Student: The target is a NUDIX domain-containing protein from Halanaerobiaceae.

Target sequence: MRKYCTSCGFVHYLNPRSSVGAVAVRDGKILLVKRGVEPGKGLWSPPSGFIDPGETAEQACLRELEEETGLTGRIVELLGVYTQDARVYGPVLIVMYLVNNLQGELKAADDAADVRFVEINDAVDFSFSCFNKALKKAKENLGL

Starting antibody Fv, each chain numbered sequentially: VH: EVQLVESGGGLVQPGGSLRLSCAASGLTSRRYYLRWVRQAPGKGLEWVSLIFRSGYTYYADSVKGRFIISRHNSKNILYLQMNSLRAEDTAVYFCARSTRGLTKDVWGQGTAVTVSA VL: DIQLTQSPSFLSASVGDRVTITCRASQGIYRYFAWYQQKPGRAPKLLIYAAIFLQSGVPSRFSGSGSGTVFTLTISSLQPEDFATYYCQQNYTPSGTFGQGTKLEIK

Folding the sequences together gives this model.
Amino acid sequence: MRKYCTSCGFVHYLNPRSSVGAVAVRDGKILLVKRGVEPGKGLWSPPSGFIDPGETAEQACLRELEEETGLTGRIVELLGVYTQDARVYGPVLIVMYLVNNLQGELKAADDAADVRFVEINDAVDFSFSCFNKALKKAKENLGL
Amino acid sequence: EVQLVESGGGLVQPGGSLRLSCAASGLTSRRYYLRWVRQAPGKGLEWVSLIFRSGYTYYADSVKGRFIISRHNSKNILYLQMNSLRAEDTAVYFCARSTRGLTKDVWGQGTAVTVSA
Amino acid sequence: DIQLTQSPSFLSASVGDRVTITCRASQGIYRYFAWYQQKPGRAPKLLIYAAIFLQSGVPSRFSGSGSGTVFTLTISSLQPEDFATYYCQQNYTPSGTFGQGTKLEIK
């Protein structure tokens, strides 16, 4: 659906909001963040967030990882591009990356209740299907 | 605890310049933007400018070309360079921290700018 | 930019009353929306974020509702400290524009 400005001829596209997420791996585990605020307070998910103007998707992914968990990392590969209906925020386009070489001191962001590594095979049934699909792809790519 | 302190306000003639500063302390997370919002006497809140971590900037149409938002590289200091000031720029200028989730909104107490002959 | 229009612009009410303030956006913004309270000489204070969630430390008599283009702030039983000006804000775009305000005064 498009918005059309009759006075200037500008066409305004109502696109999904762009976001990124990381399946960040170390020693057979992945890094998860527990939400400390609504929506979804108390739910665990991979580090994720919106892309800021002026960023590449890779830059945003590594920025969100560091901001939410305190860790830096390295993009290994694209896991997939998904659409997700985030009821509060509407449709979201999310780019999911596999990230390794995690460095730094683990520290939850102000808006997170907790951050921790969990065994990759114990990380299942995220509320957003895009995370489950990305995790499945990551396991396949890692031979797990 | 996060605190924002604005400074640099004052009385200035039309056509003059002022530079506002916002010093942020107690920031323990990098999950925020800093922005300027102003309020003319007896009027509502009006956004002015913001700067993203990427360095990308946004300005309200009323100040575009006259105001320049910037930040100090190694310090948590946000600036607003205000040039070619007009009477309608008279306001209290607030520095505010915004988060992508808007879950911990922090505002400074503001600094007053008066533009008059 | 996205225009927010509050109604009413001015409201006179008594302690104990239930009051409702409405904000209408010029386009659909899902729930990228917040309510603020401002008292004279003070900075605005966040009440409701994402249209419906109460900010920590805000009394439960405040509630928000809405999605898309129409949003409502309700105070279920007005208290003396609630007399203030209320602003809506969209955060769908970086500009984060505000409504014109609703001044709530004691009757």

The structures and binding outcomes here are all computed predictions, not measurements.

What happens with heavy-chain Tyr58Thr and light-chain Tyr32Ala?

Tutor: Heavy-chain Tyr58 rests on target Pro53. Light-chain Tyr32 lies against target Arg17 and Tyr89, hydrogen-bonding to the latter's backbone. The modelled interface improves, and this variant becomes the parent. Thr58 makes no lasting contact, while Ala32 touches Tyr89 and forms a backbone hydrogen bond with target Val88. Heavy-chain Arg97 also gains a salt bridge to target Asp110. The loops may settle better, but neither substitution can be credited alone.

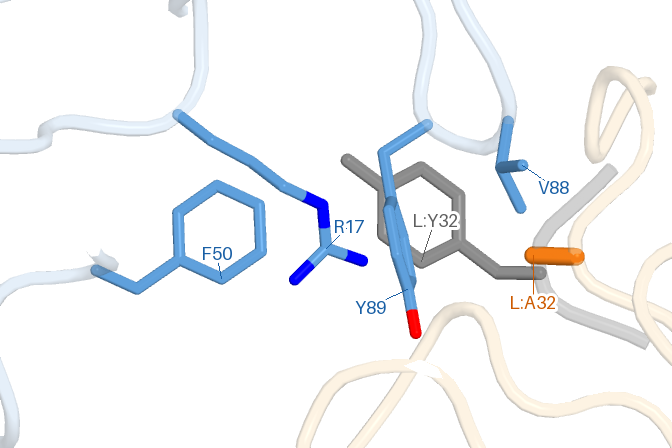
Light-chain Tyr32Ala near target Arg17, Val88 and Tyr89, with the old side chain gray, the new one orange and target residues blue. Each close-up shows one of several predicted models, with close polar atoms joined by dashes; some don't hold up in repeat predictions, and the text doesn't count them.

Student: And light-chain Tyr49Gln/Phe53Ser?

Tutor: Framework Tyr49 contacts target Glu38 and hydrogen-bonds to its backbone, while Phe53 covers target Glu38 and Pro39. The modelled interaction is essentially unchanged, so the parent stays. Gln49 only grazes Glu38 and Ser53 loses contact, suggesting that this patch contributes little.

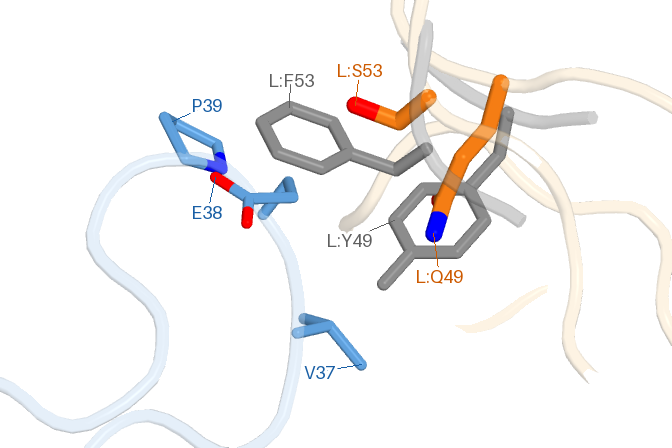
Light-chain Tyr49Gln/Phe53Ser beside target Glu38 and Pro39.

Student: What about heavy-chain Ser54Gly/Gly101Ile with light-chain Arg31Gly/Ala32Trp?

Tutor: Ser54 hydrogen-bonds to the backbone of target Pro53, and Gly101 has no steady partner. Arg31 and Ala32 bond to target Val88 through their backbones, and Ala32 touches target Tyr89. The combination is predicted to stabilize the complex and becomes the parent.

The pose shifts. Trp32 spreads across target Arg17, Phe50 and Tyr89 and bonds to the Tyr89 backbone, while Ile101 also meets Tyr89. Gly31 keeps its backbone bond, and Gly54 merely brushes target Asp52. Burying more of this aromatic patch plausibly helps, though heavy-chain Arg53 also gains a salt bridge to Asp52.

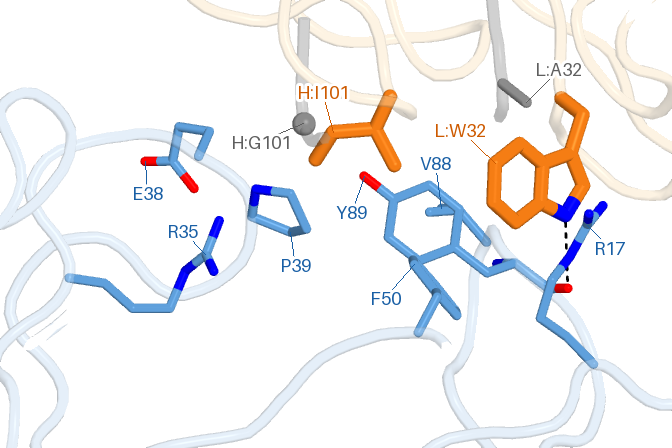
Light-chain Ala32Trp and heavy-chain Gly101Ile near target Arg17, Phe50 and Tyr89.

Student: How does light-chain Gly28Ser/Tyr30Phe/Phe53Tyr/Tyr92Trp fare?

Tutor: Gly28 has no steady partner. Tyr30 lies on target Tyr89, Gly90 and Pro91, Phe53 lies on target Glu38, Pro39 and Val88, and the Tyr92 backbone bonds to target Arg17. Predicted binding hardly moves, and the parent is kept. Ser28 stays free, Phe30 loses Tyr89, Tyr53 keeps the same neighbors, and Trp92 adds packing against Arg17. These aromatic swaps probably preserve what matters.

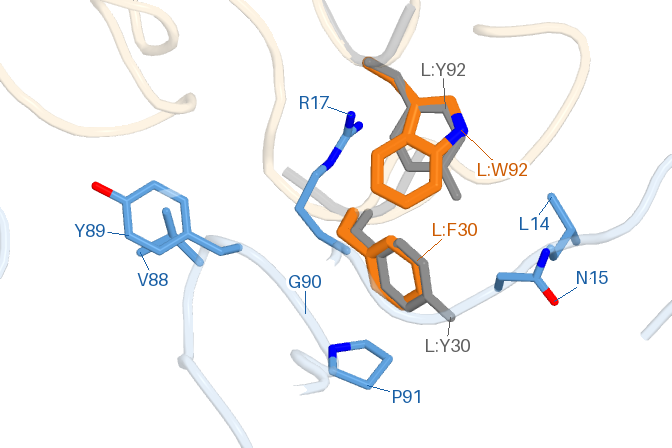
Light-chain Tyr30Phe/Tyr92Trp near target Arg17, Tyr89, Gly90 and Pro91.

Student: What comes of heavy-chain Tyr32Arg/Tyr33Trp/Tyr56Arg with light-chain Tyr30Phe?

Tutor: Heavy-chain Tyr32 and Tyr33 hydrogen-bond to target Asp110 and Asp52 respectively. Tyr56 rests on target Pro53, and Tyr30 on target Tyr89 through Pro91. The modelled interface deteriorates sharply. Trp33 and Phe30 retain their contacts, but Arg32 loses Asp110 and Arg56 scarcely reaches Pro53. Heavy-chain Arg31 also loses its salt bridges to target Glu64 and Glu67. The new arginines are plausible culprits, so positive charge alone seems insufficient on this acidic surface.

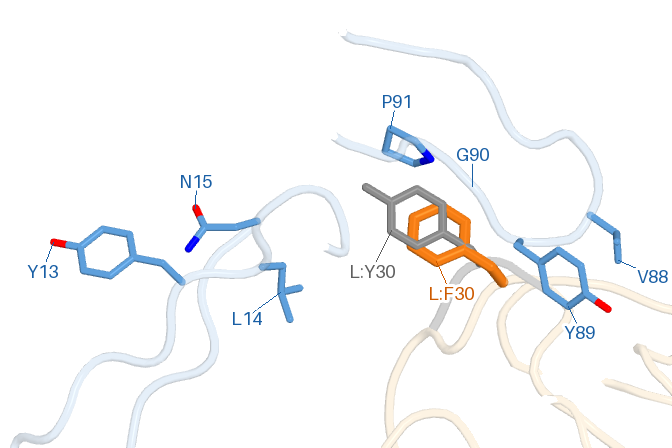
Light-chain Tyr30Phe beside target Tyr89, Gly90 and Pro91.

Student: And heavy-chain Arg53Tyr/Lys104Arg?

Tutor: Arg53 forms salt bridges with target Asp52, Glu64 and Glu67 and bonds to the backbone of target Phe50, despite lying near the target's positive Arg63. Lys104 touches target Asp111. Here the modelled interaction gets weaker. Arg104 finds the backbone of target Asp110, but Tyr53 holds nothing steadily. A neutral ring probably cannot replace a charge shared among neighboring carboxylates.

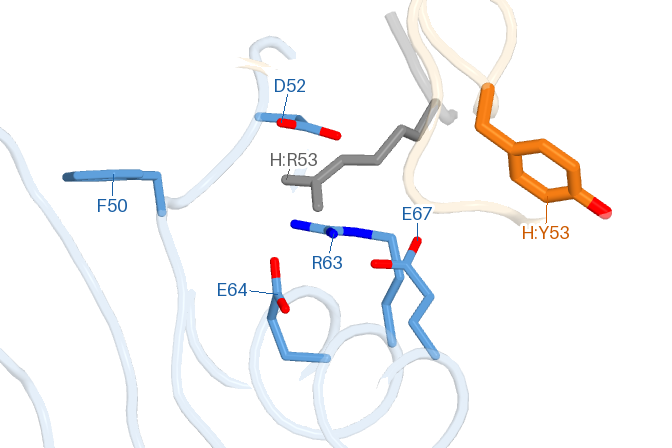
Heavy-chain Arg53Tyr near target Asp52, Glu64 and Glu67.

Student: What if heavy-chain Arg53Tyr comes with light-chain Tyr92Met?

Tutor: In the parent, Arg53 engages that acidic cluster and the Tyr92 backbone bonds to target Arg17. This pair is predicted to destabilize the complex. Met92 preserves the backbone bond while Tyr53 again has no partner, which points toward the missing arginine.

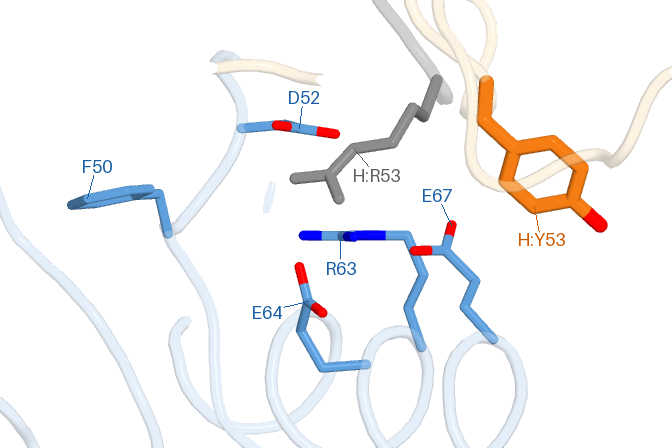
Heavy-chain Arg53Tyr with target Phe50, Asp52 and Glu67.

Student: How about heavy-chain Arg31Ala/Phe52Tyr/Tyr56Trp/Arg100Gly?

Tutor: Arg31 pairs with target Glu64, Glu67, Glu68 and Asp111. Phe52 lies on target Asp52 and Pro53, Tyr56 lies on Pro53, and Arg100 sits near the like-charged target Arg17. The modelled interface deteriorates. The new rings keep their contacts and Gly100 makes none, while Ala31 only touches Glu67. Losing Arg31's salt bridges likely outweighs any relief from repulsion.

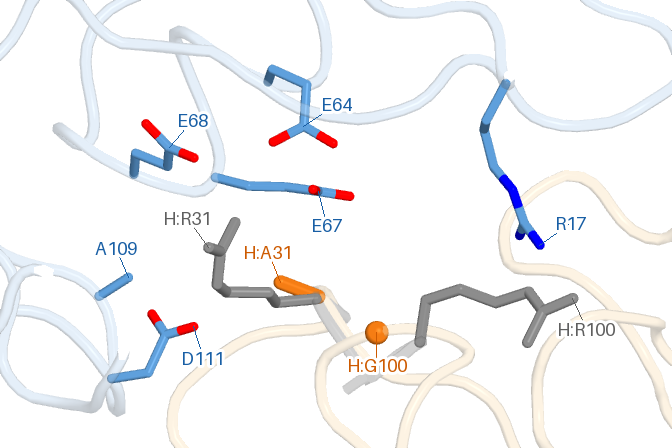
Heavy-chain Arg31Ala/Arg100Gly near target Arg17, Glu64, Glu67, Glu68 and Asp111.

Student: What does heavy-chain Tyr33Gln/Arg53Lys/Tyr56Lys with light-chain Phe53Leu do?

Tutor: Tyr33 bonds to target Asp52, Arg53 bridges the acidic cluster, and Tyr56 rests on target Pro53. Phe53 covers target Glu38, Pro39 and Val88. The modelled interaction gets much weaker. Lys53 still pairs with target Glu64 and Glu67 but loses the Asp52 salt bridge, and Gln33 hardly reaches Asp52. Lys56 keeps Pro53, and Leu53 loses Val88. Heavy-chain Arg31 also lets go of Glu64 and Glu67, so the damage may be spread across the acidic face.

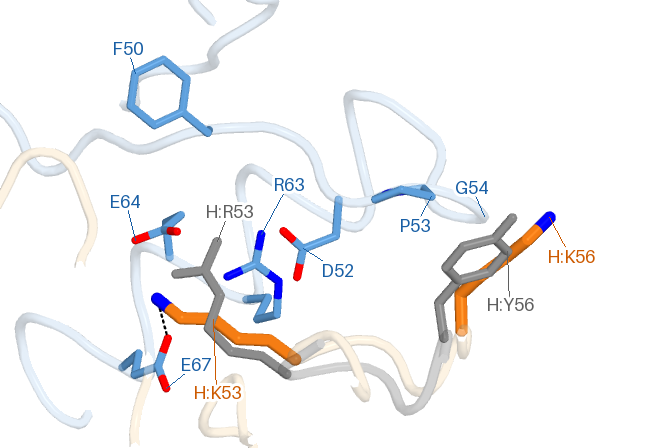
Heavy-chain Arg53Lys/Tyr56Lys near target Asp52, Pro53, Glu64 and Glu67.

Student: And heavy-chain Tyr32Leu/Arg53Met/Tyr56Phe with light-chain Tyr92Glu?

Tutor: Tyr32 bonds to target Asp110, Arg53 holds the acidic cluster, Tyr56 touches target Pro53, and Tyr92 bonds to target Arg17. Together the substitutions are predicted to destabilize the complex. Phe56 keeps its contact and Glu92 adds a salt bridge to Arg17, but Leu32 loses Asp110 and Met53 only leans on target Arg63. Greasy side chains seem poor replacements for those polar partners.

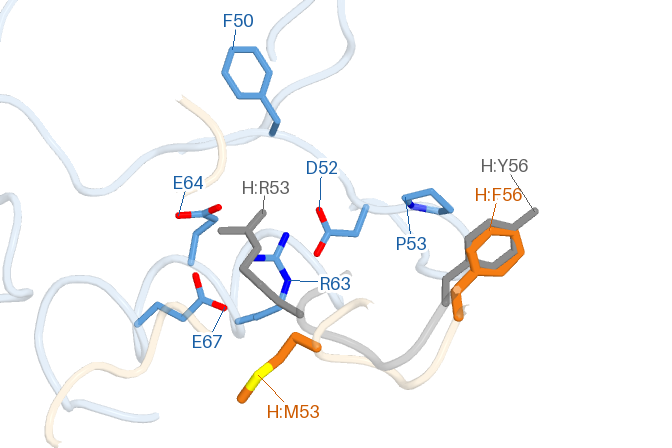
Heavy-chain Arg53Met/Tyr56Phe near target Asp52, Pro53, Arg63 and Glu67.

Student: What about heavy-chain Arg53Tyr with light-chain Phe33Leu?

Tutor: Arg53 has its salt bridges, whereas Phe33 has no steady target contact. The modelled interaction weakens. Neither new residue engages the target, and heavy-chain Arg31 loses target Glu64, Glu67 and Glu68. Arg53 may therefore also help keep Arg31 in position.

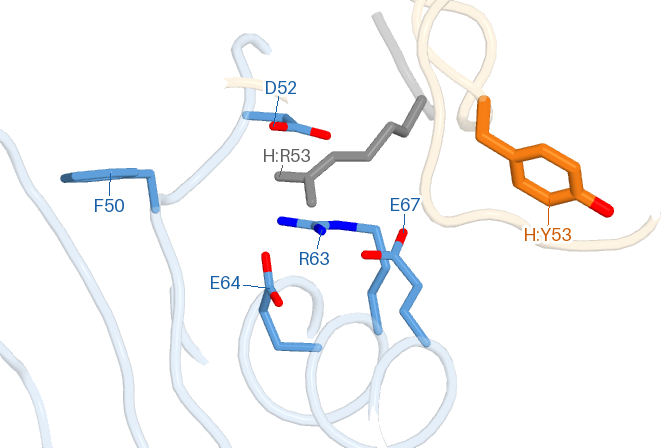
Heavy-chain Arg53Tyr beside target Arg63, Glu64 and Glu67.

Student: How does heavy-chain Arg31Val with light-chain Trp32Glu turn out?

Tutor: Arg31 pairs with the target's helical glutamates and Asp111, and Trp32 covers target Arg17, Phe50 and Tyr89. The modelled interface deteriorates severely. The pose shifts and Val31 has no steady contact. Glu32 gains a salt bridge to Arg17 and touches target Val88 and Tyr89, but loses Phe50. Disturbing the acidic and aromatic patches together probably explains the size of the loss.

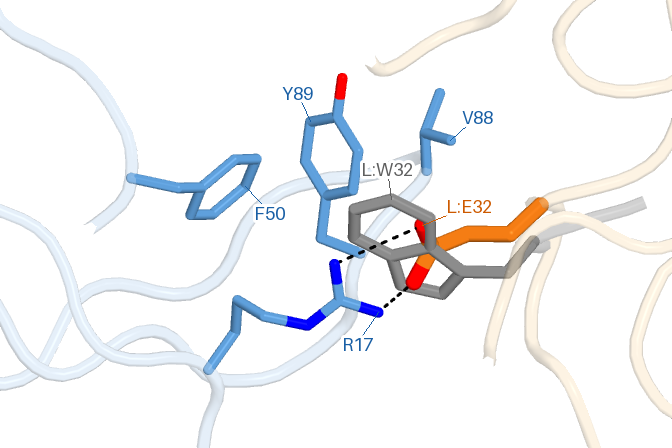
Light-chain Trp32Glu near target Arg17, Phe50, Val88 and Tyr89.

Student: And heavy-chain Tyr33Ile with light-chain Trp32His/Phe53Leu/Tyr92Pro?

Tutor: Tyr33 bonds to target Asp52, Trp32 covers the aromatic patch, Phe53 lies on target Glu38, Pro39 and Val88, and Tyr92 bonds to target Arg17. The modelled interaction gets weaker. His32 keeps tryptophan's partners and adds a hydrogen bond to Arg17, while Leu53 loses Val88. Ile33 and Pro92 lose their contacts altogether, a likely cause, since isoleucine lacks a hydroxyl and proline constrains the backbone.

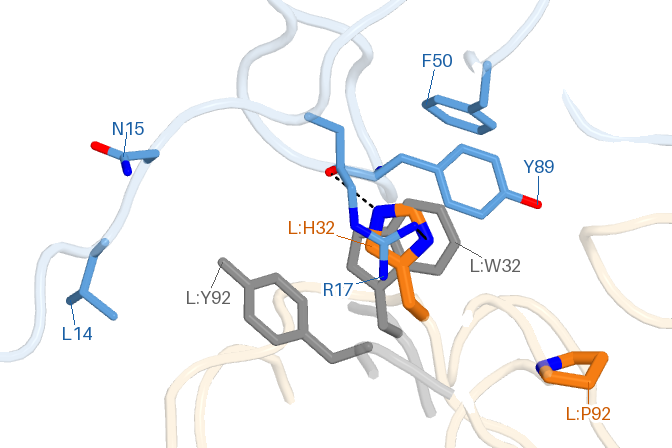
Light-chain Trp32His/Tyr92Pro near target Arg17, Phe50 and Tyr89.

Student: What happens with heavy-chain Arg31Lys and light-chain Gly28Leu?

Tutor: Arg31 bridges target Glu64, Glu67, Glu68 and Asp111, while Gly28 has no steady partner. Predicted stability holds about level, so the parent stays. Lys31 keeps the salt bridges to Glu68 and Asp111, and Leu28 remains free. A long, positive side chain appears sufficient at heavy-chain 31.

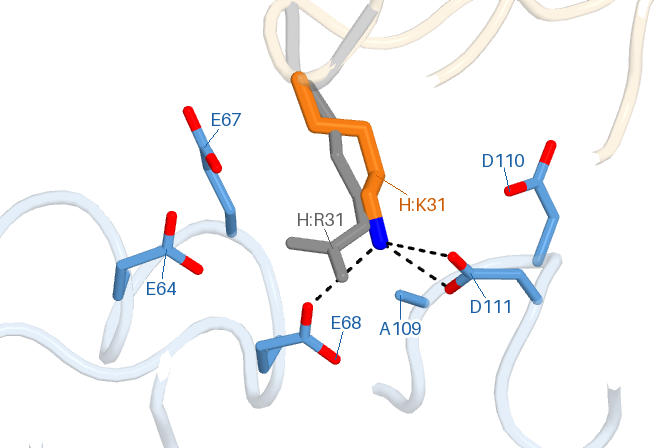
Heavy-chain Arg31Lys near target Glu67, Glu68 and Asp111.

Student: And heavy-chain Phe52Tyr with light-chain Ala50Phe?

Tutor: Phe52 rests on target Asp52 and Pro53, and Ala50 just grazes target Val88. The modelled interface is about as good as before, and the parent is retained. Tyr52 keeps the same contacts. Phe50 reaches target Val88 and Tyr89, but heavy-chain Ile101 loses Tyr89, so one contact may simply replace another.

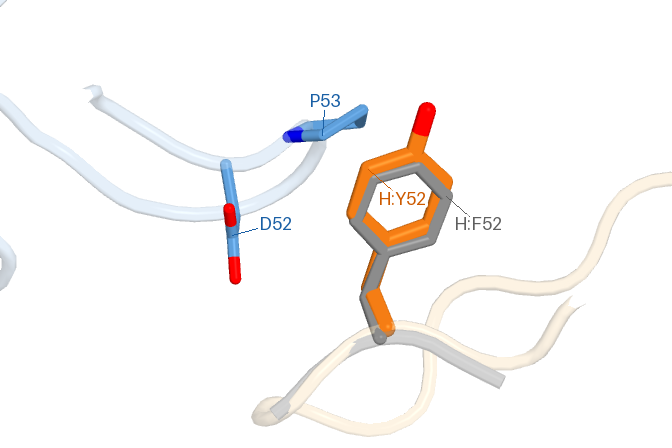
Heavy-chain Phe52Tyr beside target Asp52 and Pro53.

Student: Which design is best overall?

Tutor: The parent carrying heavy-chain Ser54Gly/Tyr58Thr/Gly101Ile and light-chain Arg31Gly/Tyr32Trp, relative to the start. Its modelled interaction is much stronger than the starting design's, and its interface is predicted with confidence.

Its sequence is: VH: EVQLVESGGGLVQPGGSLRLSCAASGLTSRRYYLRWVRQAPGKGLEWVSLIFRGGYTTYADSVKGRFIISRHNSKNILYLQMNSLRAEDTAVYFCARSTRILTKDVWGQGTAVTVSA VL: DIQLTQSPSFLSASVGDRVTITCRASQGIYGWFAWYQQKPGRAPKLLIYAAIFLQSGVPSRFSGSGSGTVFTLTISSLQPEDFATYYCQQNYTPSGTFGQGTKLEIK

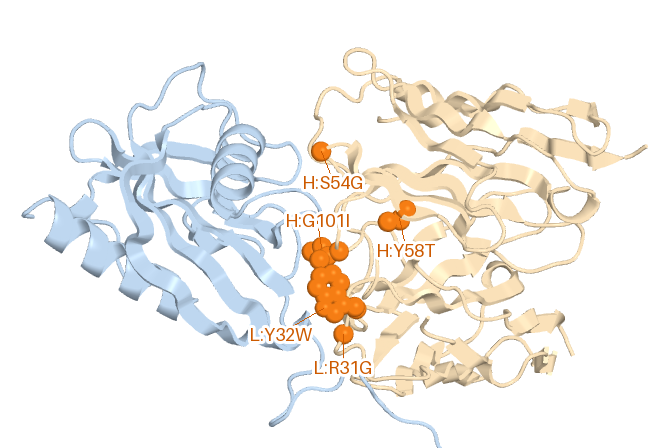
The whole final complex, with the target pale blue, the binder pale orange and side chains that differ from the start as orange spheres.

Student: What does this target want from a binder?

Tutor: The predictions favor well-placed positive charge against the target's Asp52, Glu64, Glu67, Glu68 and Asp111. That means arginine at heavy-chain 53 and arginine or lysine at heavy-chain 31. They also favor tyrosines at heavy-chain 32 and 33, bonding to target Asp110 and Asp52, and rings at heavy-chain 52 and 56 over target Pro53.

Around target Phe50 and Tyr89, the favored combination is light-chain Trp32 with heavy-chain Ile101, alongside a ring at light-chain 30 and a backbone at light-chain 92 able to bond to target Arg17. Light-chain 28, 49 and 53 look tolerant.

The predictions argue against neutral residues at heavy-chain 31 or 53, positive charges in place of heavy-chain Tyr32 or Tyr56, and trading light-chain Trp32 for a salt bridge. Because substitutions always came in groups, each single-position preference remains an inference.